The target is a CarD family transcriptional regulator from Selenomonas.

Target sequence: MQIGDKVFYPMHGAGVISAVESCEVLGENKEYFVLKMPLGSMKVMIPTDNVENLGLRDIISKEDVEDIQAVLRDKPERVMGSWNKRFHAILERMKKGDILDVAAVARNLSLQDRRRKISSGERRLMDLARQMLVSELVYACDKTPEEVEQWIEDQLDRKSA

Starting binder sequence: QLSDSEIFRKMEKLVREKLKEVEDEDVKQELEFILFALKRYGKQEITEDMVEEFKKELEKFGLYVEV

In silico complex, binder last:
């Protein structure tokens, strides 16, 4: 990994390594990657010796966007159960960083919200899934967040055959 | 004076304690998400920006970190 690399950080979204900084912590010098996210001002500092434990990966290819399109256009899945069961199932599905799972969660909750207002907890999960999906597509497609959001809406408007 | 890491840990504790007494389902769901977010961001270097962002979130629920 080096400055300028675009990476996906599961449960945080896609960002760019903007710097490598050295900080003294408890008398020891440690190096950090500074990850800058496109959808916010918050910087994330990741110890260079802990990168593999956090599941960081490269941005998907342009060909992989076709798979995302297919997921977004597919029929939503019903997630049944109590809030606690749904909350944990959704988080478990997203935490591995597979963008197709993130897209499926975003699809399910967005389509559910159109039919019937979702709970405030579900809205938090929907916003997280959409933020992760949008941020990766910004880099994969070289588009603005607004263009990506519109593209996602266009896919969700397609009825499953 | 508390470090950013100590403040962050106190915020997690405050949310956990609040969850024990909250009965409103919408508030409970929001606090459960905030607790998840605190745990997730806590796996990396805790910054002043993180502390400020989460302080704002907690204040919406009447939770304040004392220094």

Every structure here, like every gain, loss or unchanged result, is computed rather than measured.

## Candidate 1

Problem: The starting binder, the first parent, receives phenylalanine in place of Glu32 and threonine in place of Tyr41 in helix 2, plus isoleucine in place of loop residue Glu45. What happens?

Solution: Predicted affinity falls. Phe32 trades a hydrogen bond to target Trp83 for packing against Asn84, Phe87 and His88. The short Thr41 loses tyrosine's contacts with target His12 and Met42, while Ile45 touches target Cys23, Tyr32 and Met45 without glutamate's hydrogen bonds. Any of the three could be responsible.

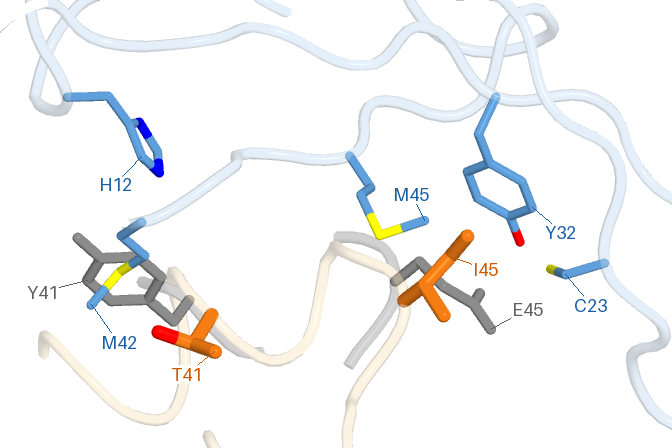
Isoleucine in place of Glu45 and threonine in place of Tyr41, with old side chains gray, new ones orange, and target residues, including His12, Tyr32 and Met45, blue. Throughout, dashed lines are the polar contacts of just the one model drawn; the discussion ignores those that don't recur across predictions.

## Candidate 2

Problem: What follows from glutamate in place of Asp26 and serine in place of Glu30 in helix 2, with valine in place of loop residue Glu45?

Solution: Predicted affinity rises, and this candidate becomes the parent. Where Asp26 only grazes target Ser120, Glu26 hydrogen-bonds to it and rests against Ser119. Ser30 replaces a salt bridge to target Arg124 with hydrogen bonds to Ser120 and Arg124, and binder Ile34 now meets that arginine. Val45 gives up hydrogen bonds but keeps the packing against target Tyr32 and Met45, suitable neighbours for a nonpolar side chain.

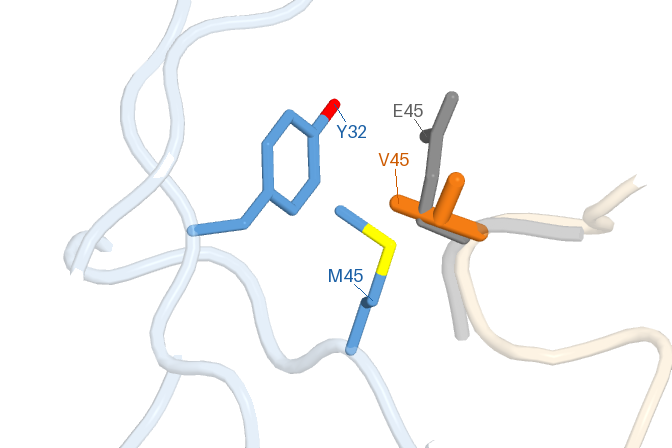
Valine in place of Glu45, beside target Tyr32 and Met45.

## Candidate 3

Problem: Helix 2 takes phenylalanine in place of Glu32, glutamine in place of Ile34 and tryptophan in place of Phe36. How does it fare?

Solution: The predicted loss is large, and the binder cannot be placed reliably. In the parent, Glu32 hydrogen-bonds to target Trp83, Ile34 touches target Arg124, and Phe36 lies against target Met11, Leu91 and Leu128. Phenylalanine cannot make that bond, and tryptophan may be too bulky.

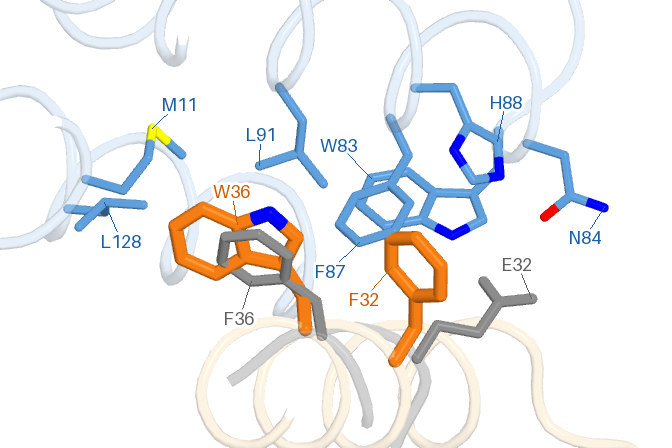
Tryptophan in place of Phe36 and phenylalanine in place of Glu32, overlaid on the parent's pose near target Trp83, Phe87 and Leu91.

## Candidate 4

Problem: What is the effect of tyrosine in place of Glu26, histidine in place of Glu32 and threonine in place of Tyr41, all in helix 2?

Solution: Predicted affinity falls sharply. With no dependable model of the complex, the cause is uncertain. The substitutions may disturb the hydrogen bonds to target Ser120 and Trp83, and they remove the ring that covers target His12 and Met42.

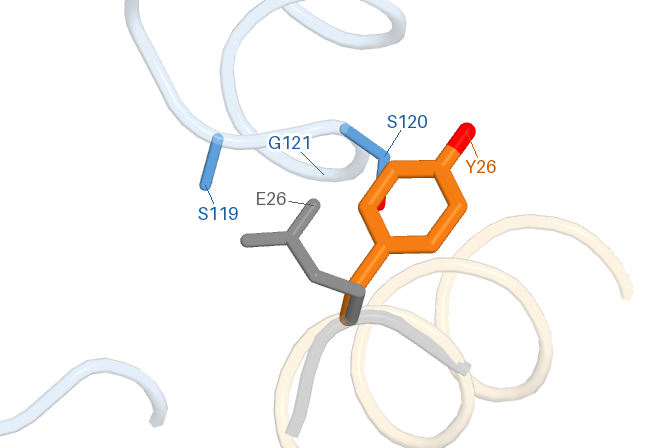
Tyrosine in place of Glu26, overlaid on the parent's pose beside target Ser119, Ser120 and Gly121.

## Candidate 5

Problem: The binder carries lysine in place of Glu25 and asparagine in place of Ser30 in helix 2, and isoleucine in place of loop residue Val45. What results?

Solution: A large predicted loss results, and the binding geometry is uncertain. The parent's Glu25 only brushes target Trp83, whereas Ser30 bonds to target Ser120 and Arg124, and Val45 sits against target Tyr32 and Met45. Extra bulk at either site, or the reversed charge, could be at fault.

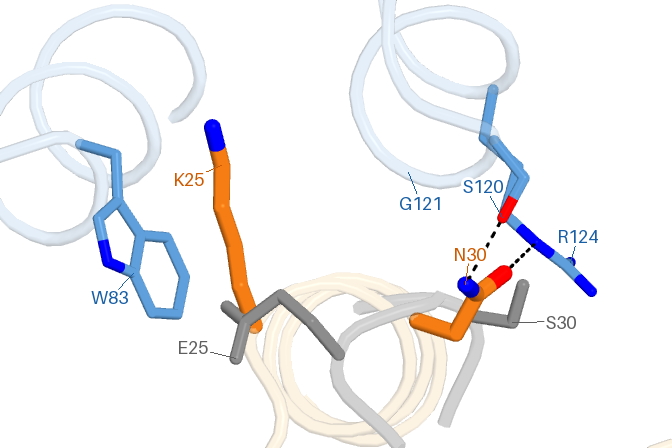
Asparagine in place of Ser30 and lysine in place of Glu25, with target Trp83, Ser120 and Arg124.

## Candidate 6

Problem: What does tyrosine in place of Phe36, in helix 2, do alone?

Solution: Predicted affinity falls steeply. The ring still meets target Met11 and Leu91 but loses Leu128, and binder Ser30 loses its hydrogen bond to target Arg124. In this parent, the added hydroxyl may sit awkwardly among nonpolar neighbours.

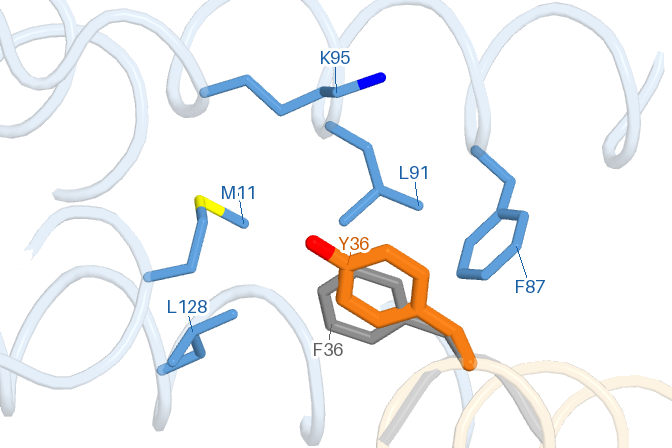
Tyrosine in place of Phe36, near target Met11, Leu91 and Leu128.

## Candidate 7

Problem: How does aspartate in place of Glu26, in helix 2, compare with the parent?

Solution: Predicted affinity is essentially unchanged, and the parent keeps Glu26. The shorter acid loses contact with target Ser119 but still hydrogen-bonds to Ser120. Either acid seems adequate, suggesting that candidate 2 owes more to Ser30, Val45 or both.

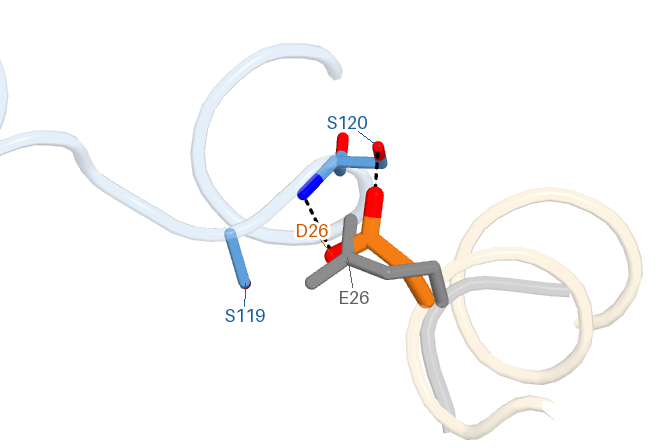
Aspartate in place of Glu26, beside target Ser119 and Ser120.

## Candidate 8

Problem: What comes of alanine in place of Phe33 and valine in place of Arg40 in helix 2, with isoleucine in place of loop residue Gln44?

Solution: There is a heavy predicted loss, with no trustworthy placement. Alanine probably cannot fill the space Phe33 occupies among target Phe87, Arg124, Leu125 and Leu128. Valine has less reach than Arg40 toward target Met11 and His12, and isoleucine cannot reproduce Gln44's hydrogen bond to target Tyr9.

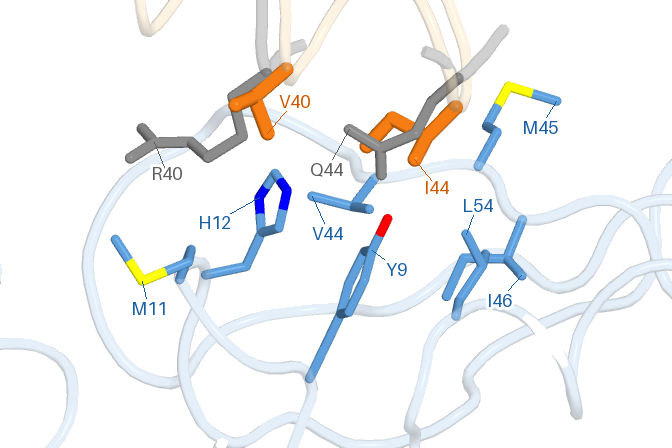
Isoleucine in place of Gln44 and valine in place of Arg40, overlaid on the parent's pose near target Tyr9, Met11 and His12.

## Candidate 9

Problem: Helix 2 receives isoleucine in place of Phe36. What happens?

Solution: Predicted affinity falls far, and the new contacts cannot be assigned. Hydrophobicity alone appears insufficient: a short, branched side chain may not span target Met11, Leu91 and Leu128 as the parent's flat ring does.

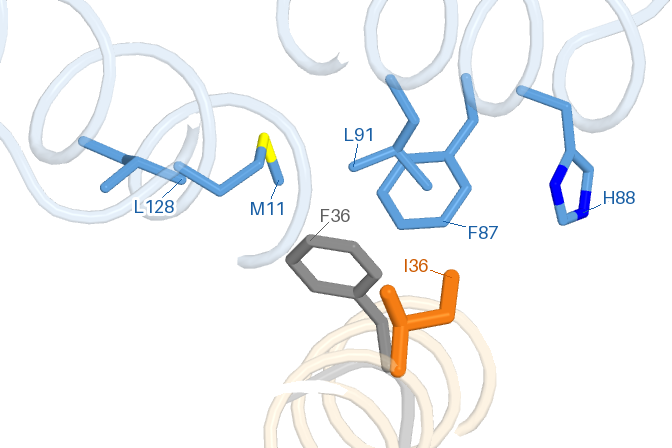
Isoleucine in place of Phe36, with target Met11, Phe87, Leu91 and Leu128.

## Candidate 10

Problem: How does the binder respond to leucine in place of Met50, in helix 3?

Solution: It suffers a large predicted loss. Both side chains touch target Met42. Elsewhere, binder Gln44 loses its hydrogen bond to target Tyr9, while binder Phe36 gains contact with target Phe87. These modest shifts do not readily explain the size of the loss.

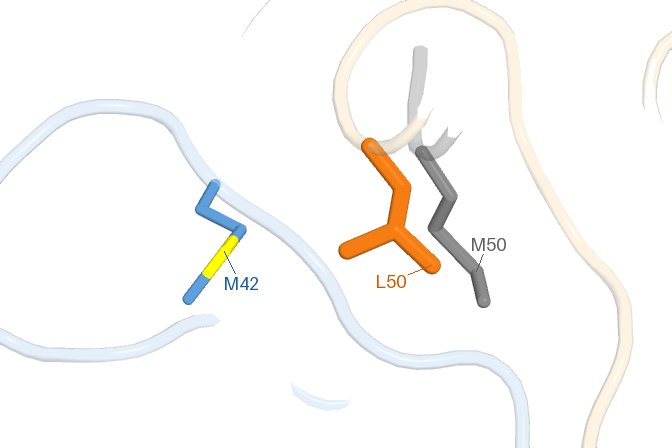
Leucine in place of Met50, beside target Met42.

## Candidate 11

Problem: What is the effect of tyrosine in place of Arg40, in helix 2?

Solution: A predicted gain makes this the new parent. Tyr40 keeps contact with target Met11 and exchanges His12 for Lys95. A neutral ring plausibly suits methionine and lysine better than a positively charged arginine does. Binder Phe36 adds contacts with target Phe87 and Lys95, and binder Tyr41 hydrogen-bonds to the backbone of target Met11, although Tyr41 and Met50 both let go of target Met42.

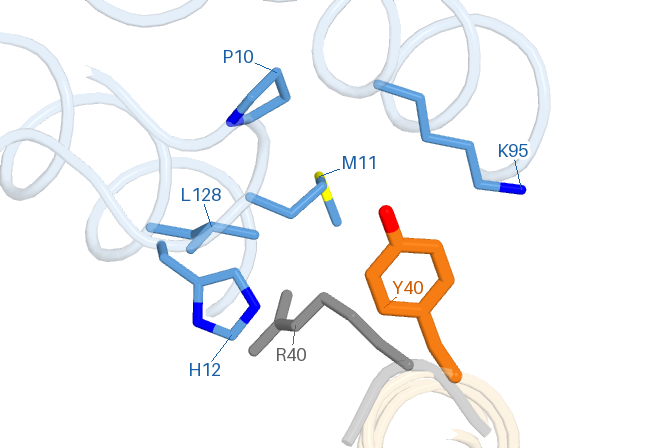
Tyrosine in place of Arg40, near target Met11, His12 and Lys95.

## Candidate 12

Problem: What follows from valine in place of Phe33 and tyrosine in place of Ile34 in helix 2, plus tyrosine in place of Phe61 in helix 3?

Solution: Predicted affinity falls sharply, and no convincing complex emerges. All three parent residues adjoin target Arg124, Phe61 only marginally. Losing Phe33, which also covers target Phe87 and Leu125, is a plausible cause, though neither this candidate nor candidate 8 isolates it.

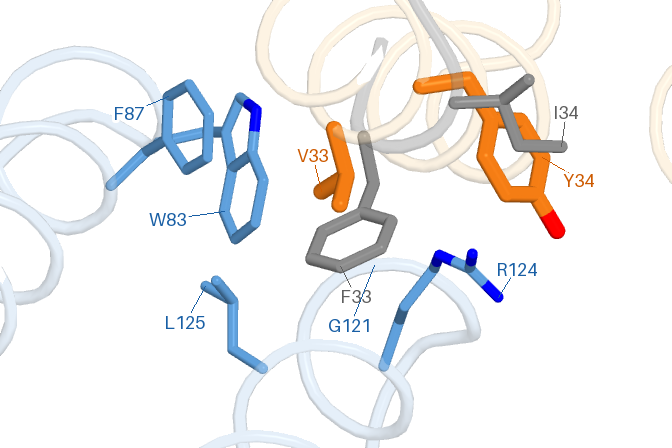
Valine in place of Phe33 and tyrosine in place of Ile34, with target Phe87, Arg124 and Leu125.

## Candidate 13

Problem: Helices 1, 2 and 3 respectively take glutamine in place of Glu12, tyrosine in place of Phe36 and lysine in place of Glu53. What results?

Solution: Predicted affinity holds about level, so the parent stays. Position 12 makes no lasting target contact. Tyr36 keeps target Phe87 and Leu91 but loses Met11 and Lys95, and Lys53 touches target Met42 as glutamate does. New contacts may compensate: binder Val45 reaches target Pro47, and binder Thr47 and Asp49 hydrogen-bond to the backbone of target Lys43.

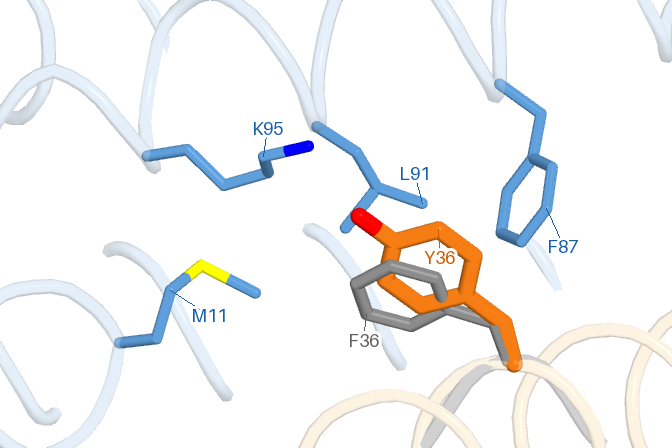
Tyrosine in place of Phe36, with target Met11, Phe87, Leu91 and Lys95.

## Candidate 14

Problem: How does helix 2 fare with aspartate in place of Glu26, tyrosine in place of Phe36 and asparagine in place of Tyr41?

Solution: The outcome is a predicted loss. Asn41 scarcely reaches target His12 and lacks tyrosine's packing and hydrogen bond with target Met11. Tyr36 again loses target Met11 and Lys95. Asp26 still bonds to target Ser120, but binder Ser30 no longer does. A new bond from binder Tyr40 to the backbone of target Pro10 apparently cannot make up the difference.

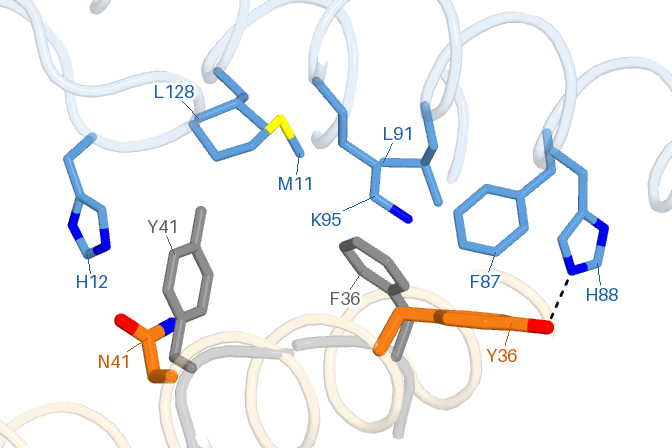
Tyrosine in place of Phe36 and asparagine in place of Tyr41, near target Met11, His12, Phe87 and Leu91.

## Candidate 15

Problem: With Tyr40 in the parent, what does tyrosine in place of Phe36 do alone?

Solution: Predicted affinity again falls steeply. Tyr36 retains only target Phe87 and Leu91, and binder Tyr41 stops packing against target Met11, though binder Met50 regains target Met42. Poorer coverage of Met11 may contribute. Comparison with candidate 13 shows that tyrosine's effect depends on the accompanying substitutions.

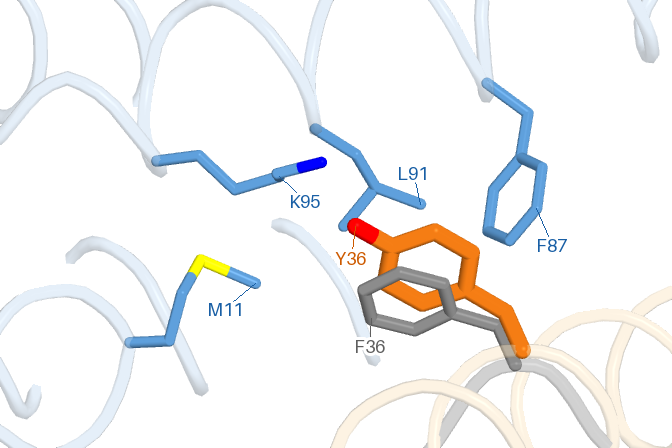
Tyrosine in place of Phe36, among target Met11, Phe87, Leu91 and Lys95.

## Candidate 16

Problem: What comes of arginine in place of Lys28, in helix 2?

Solution: Predicted affinity falls. Neither side chain consistently touches the target, yet the backbone of binder Glu26 and the side chain of Ser30 lose hydrogen bonds to target Ser120. The effect seems indirect, and the contacts do not reveal its mechanism.

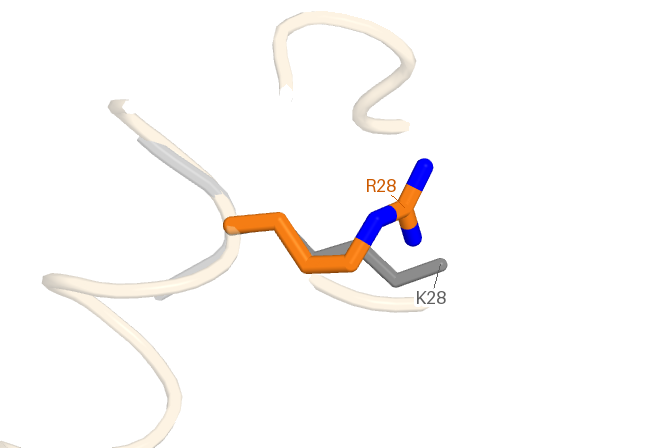
Arginine in place of Lys28, with no target residue near enough to draw.

## Candidate 17

Problem: The binder takes histidine in place of Gln1 at its tip, with aspartate in place of Glu26 and glutamate in place of Ser30 in helix 2. What happens?

Solution: The predicted loss is large. Position 1 has no stable target contact, and Asp26 and Glu30 touch target Ser120 without hydrogen-bonding to it. Glu30 restores the salt bridge to target Arg124, but binder Ile34 loses that arginine. Serine's small size may allow a closer fit that matters more than charge pairing.

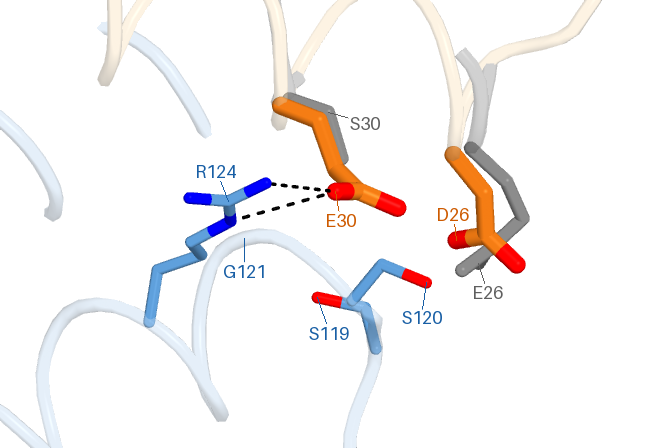
Glutamate in place of Ser30 and aspartate in place of Glu26, near target Ser119, Ser120 and Arg124.

## Candidate 18

Problem: What is the effect of isoleucine in place of Gln29, glutamine in place of Ile34 and leucine in place of Phe36, all in helix 2?

Solution: Predicted affinity falls heavily, leaving the binder's position unresolved. The parent's Gln29 leans on target Trp83 and hydrogen-bonds to Ser119, a bond isoleucine cannot make. Losing Ile34 beside target Arg124, or the ring against target Phe87 and Leu91, may also matter.

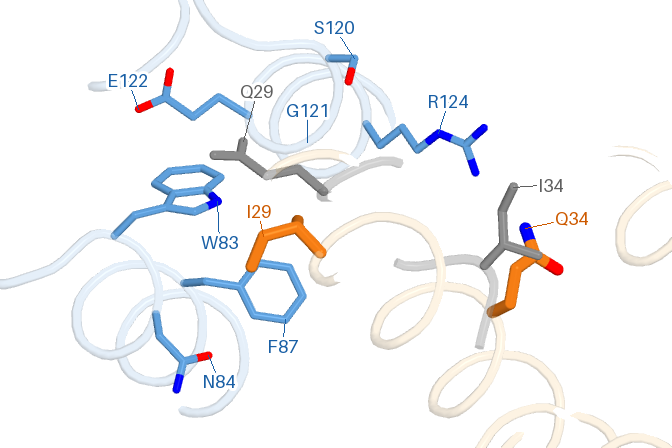
Isoleucine in place of Gln29 and glutamine in place of Ile34, with target Trp83, Gly121 and Arg124.

## Candidate 19

Problem: What follows from tyrosine in place of Phe36 and methionine in place of Ala37 in helix 2, with lysine in place of Glu53 in helix 3?

Solution: Predicted affinity rises, and all three substitutions are kept. Unlike alanine, Met37 reaches target Met11 and Leu128, while Tyr36 holds only target Phe87 and Leu91, and Lys53 merely skims target Met42. Binder Gln29 and Thr47 gain hydrogen bonds to the backbones of target Gly121 and Lys43, and binder Val45 meets target Pro47. Methionine plausibly covers nonpolar surface that tyrosine leaves open. Candidate 13 supports this reading, although it also differs at position 12.

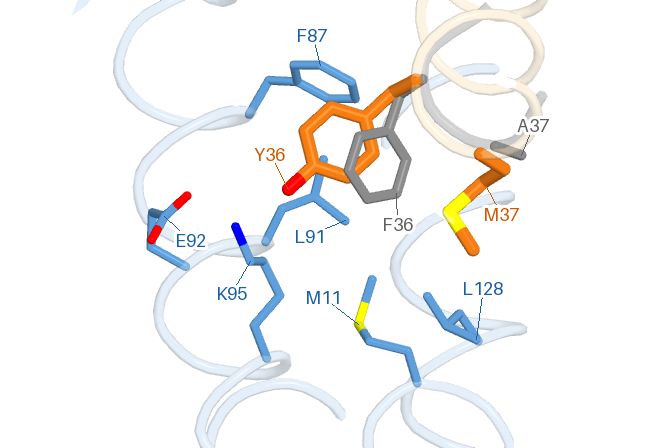
Tyrosine in place of Phe36 and methionine in place of Ala37, near target Met11, Phe87, Leu91 and Leu128.

## What the target favors

Candidate 19 is the best design overall, with a large predicted gain over the starting binder.

Final sequence: QLSDSEIFRKMEKLVREKLKEVEDEEVKQSLEFILYMLKYYGKQVITEDMVEKFKKELEKFGLYVEV

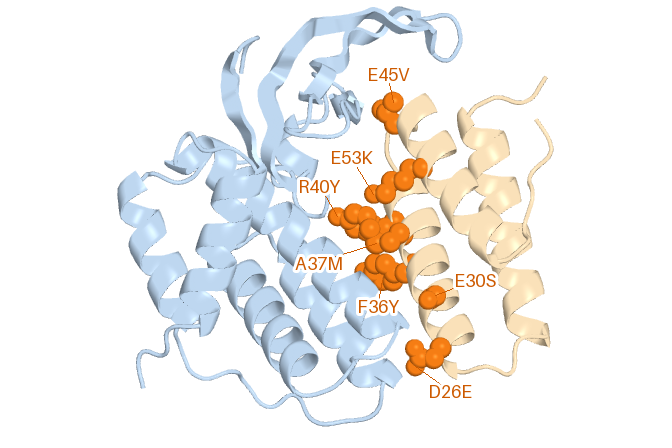
The whole final complex, with the target pale blue, the binder pale orange and side chains that differ from the start as orange spheres.

The predictions favor a binder whose helix 2 presents a broad nonpolar face. Phe33, an aromatic ring at 36, Met37 and Tyr40 together cover target Met11, Phe87, Leu91, Lys95, Leu125 and Leu128. Binder Tyr41 adds a ring against target His12 and a hydrogen bond to the Met11 backbone.

Around target Ser119, Ser120 and Arg124, they favor an acid at binder position 26, glutamine at 29 and a small serine at 30, supported by nonpolar Ile34 and a salt bridge from Glu57. Binder Glu32 supplies a hydrogen bond to target Trp83. In the loop, polar Gln44 and Thr47 bond to target Tyr9, His12 and Lys43, while compact Val45 meets target Tyr32, Met45 and Pro47.

The predictions disfavor isoleucine at binder position 36, tyrosine there without supporting substitutions, leucine at 50 and arginine at 28. Smaller side chains at 33 or 41 and larger ones at 30 also accompany predicted losses, though that evidence comes only from combined substitutions.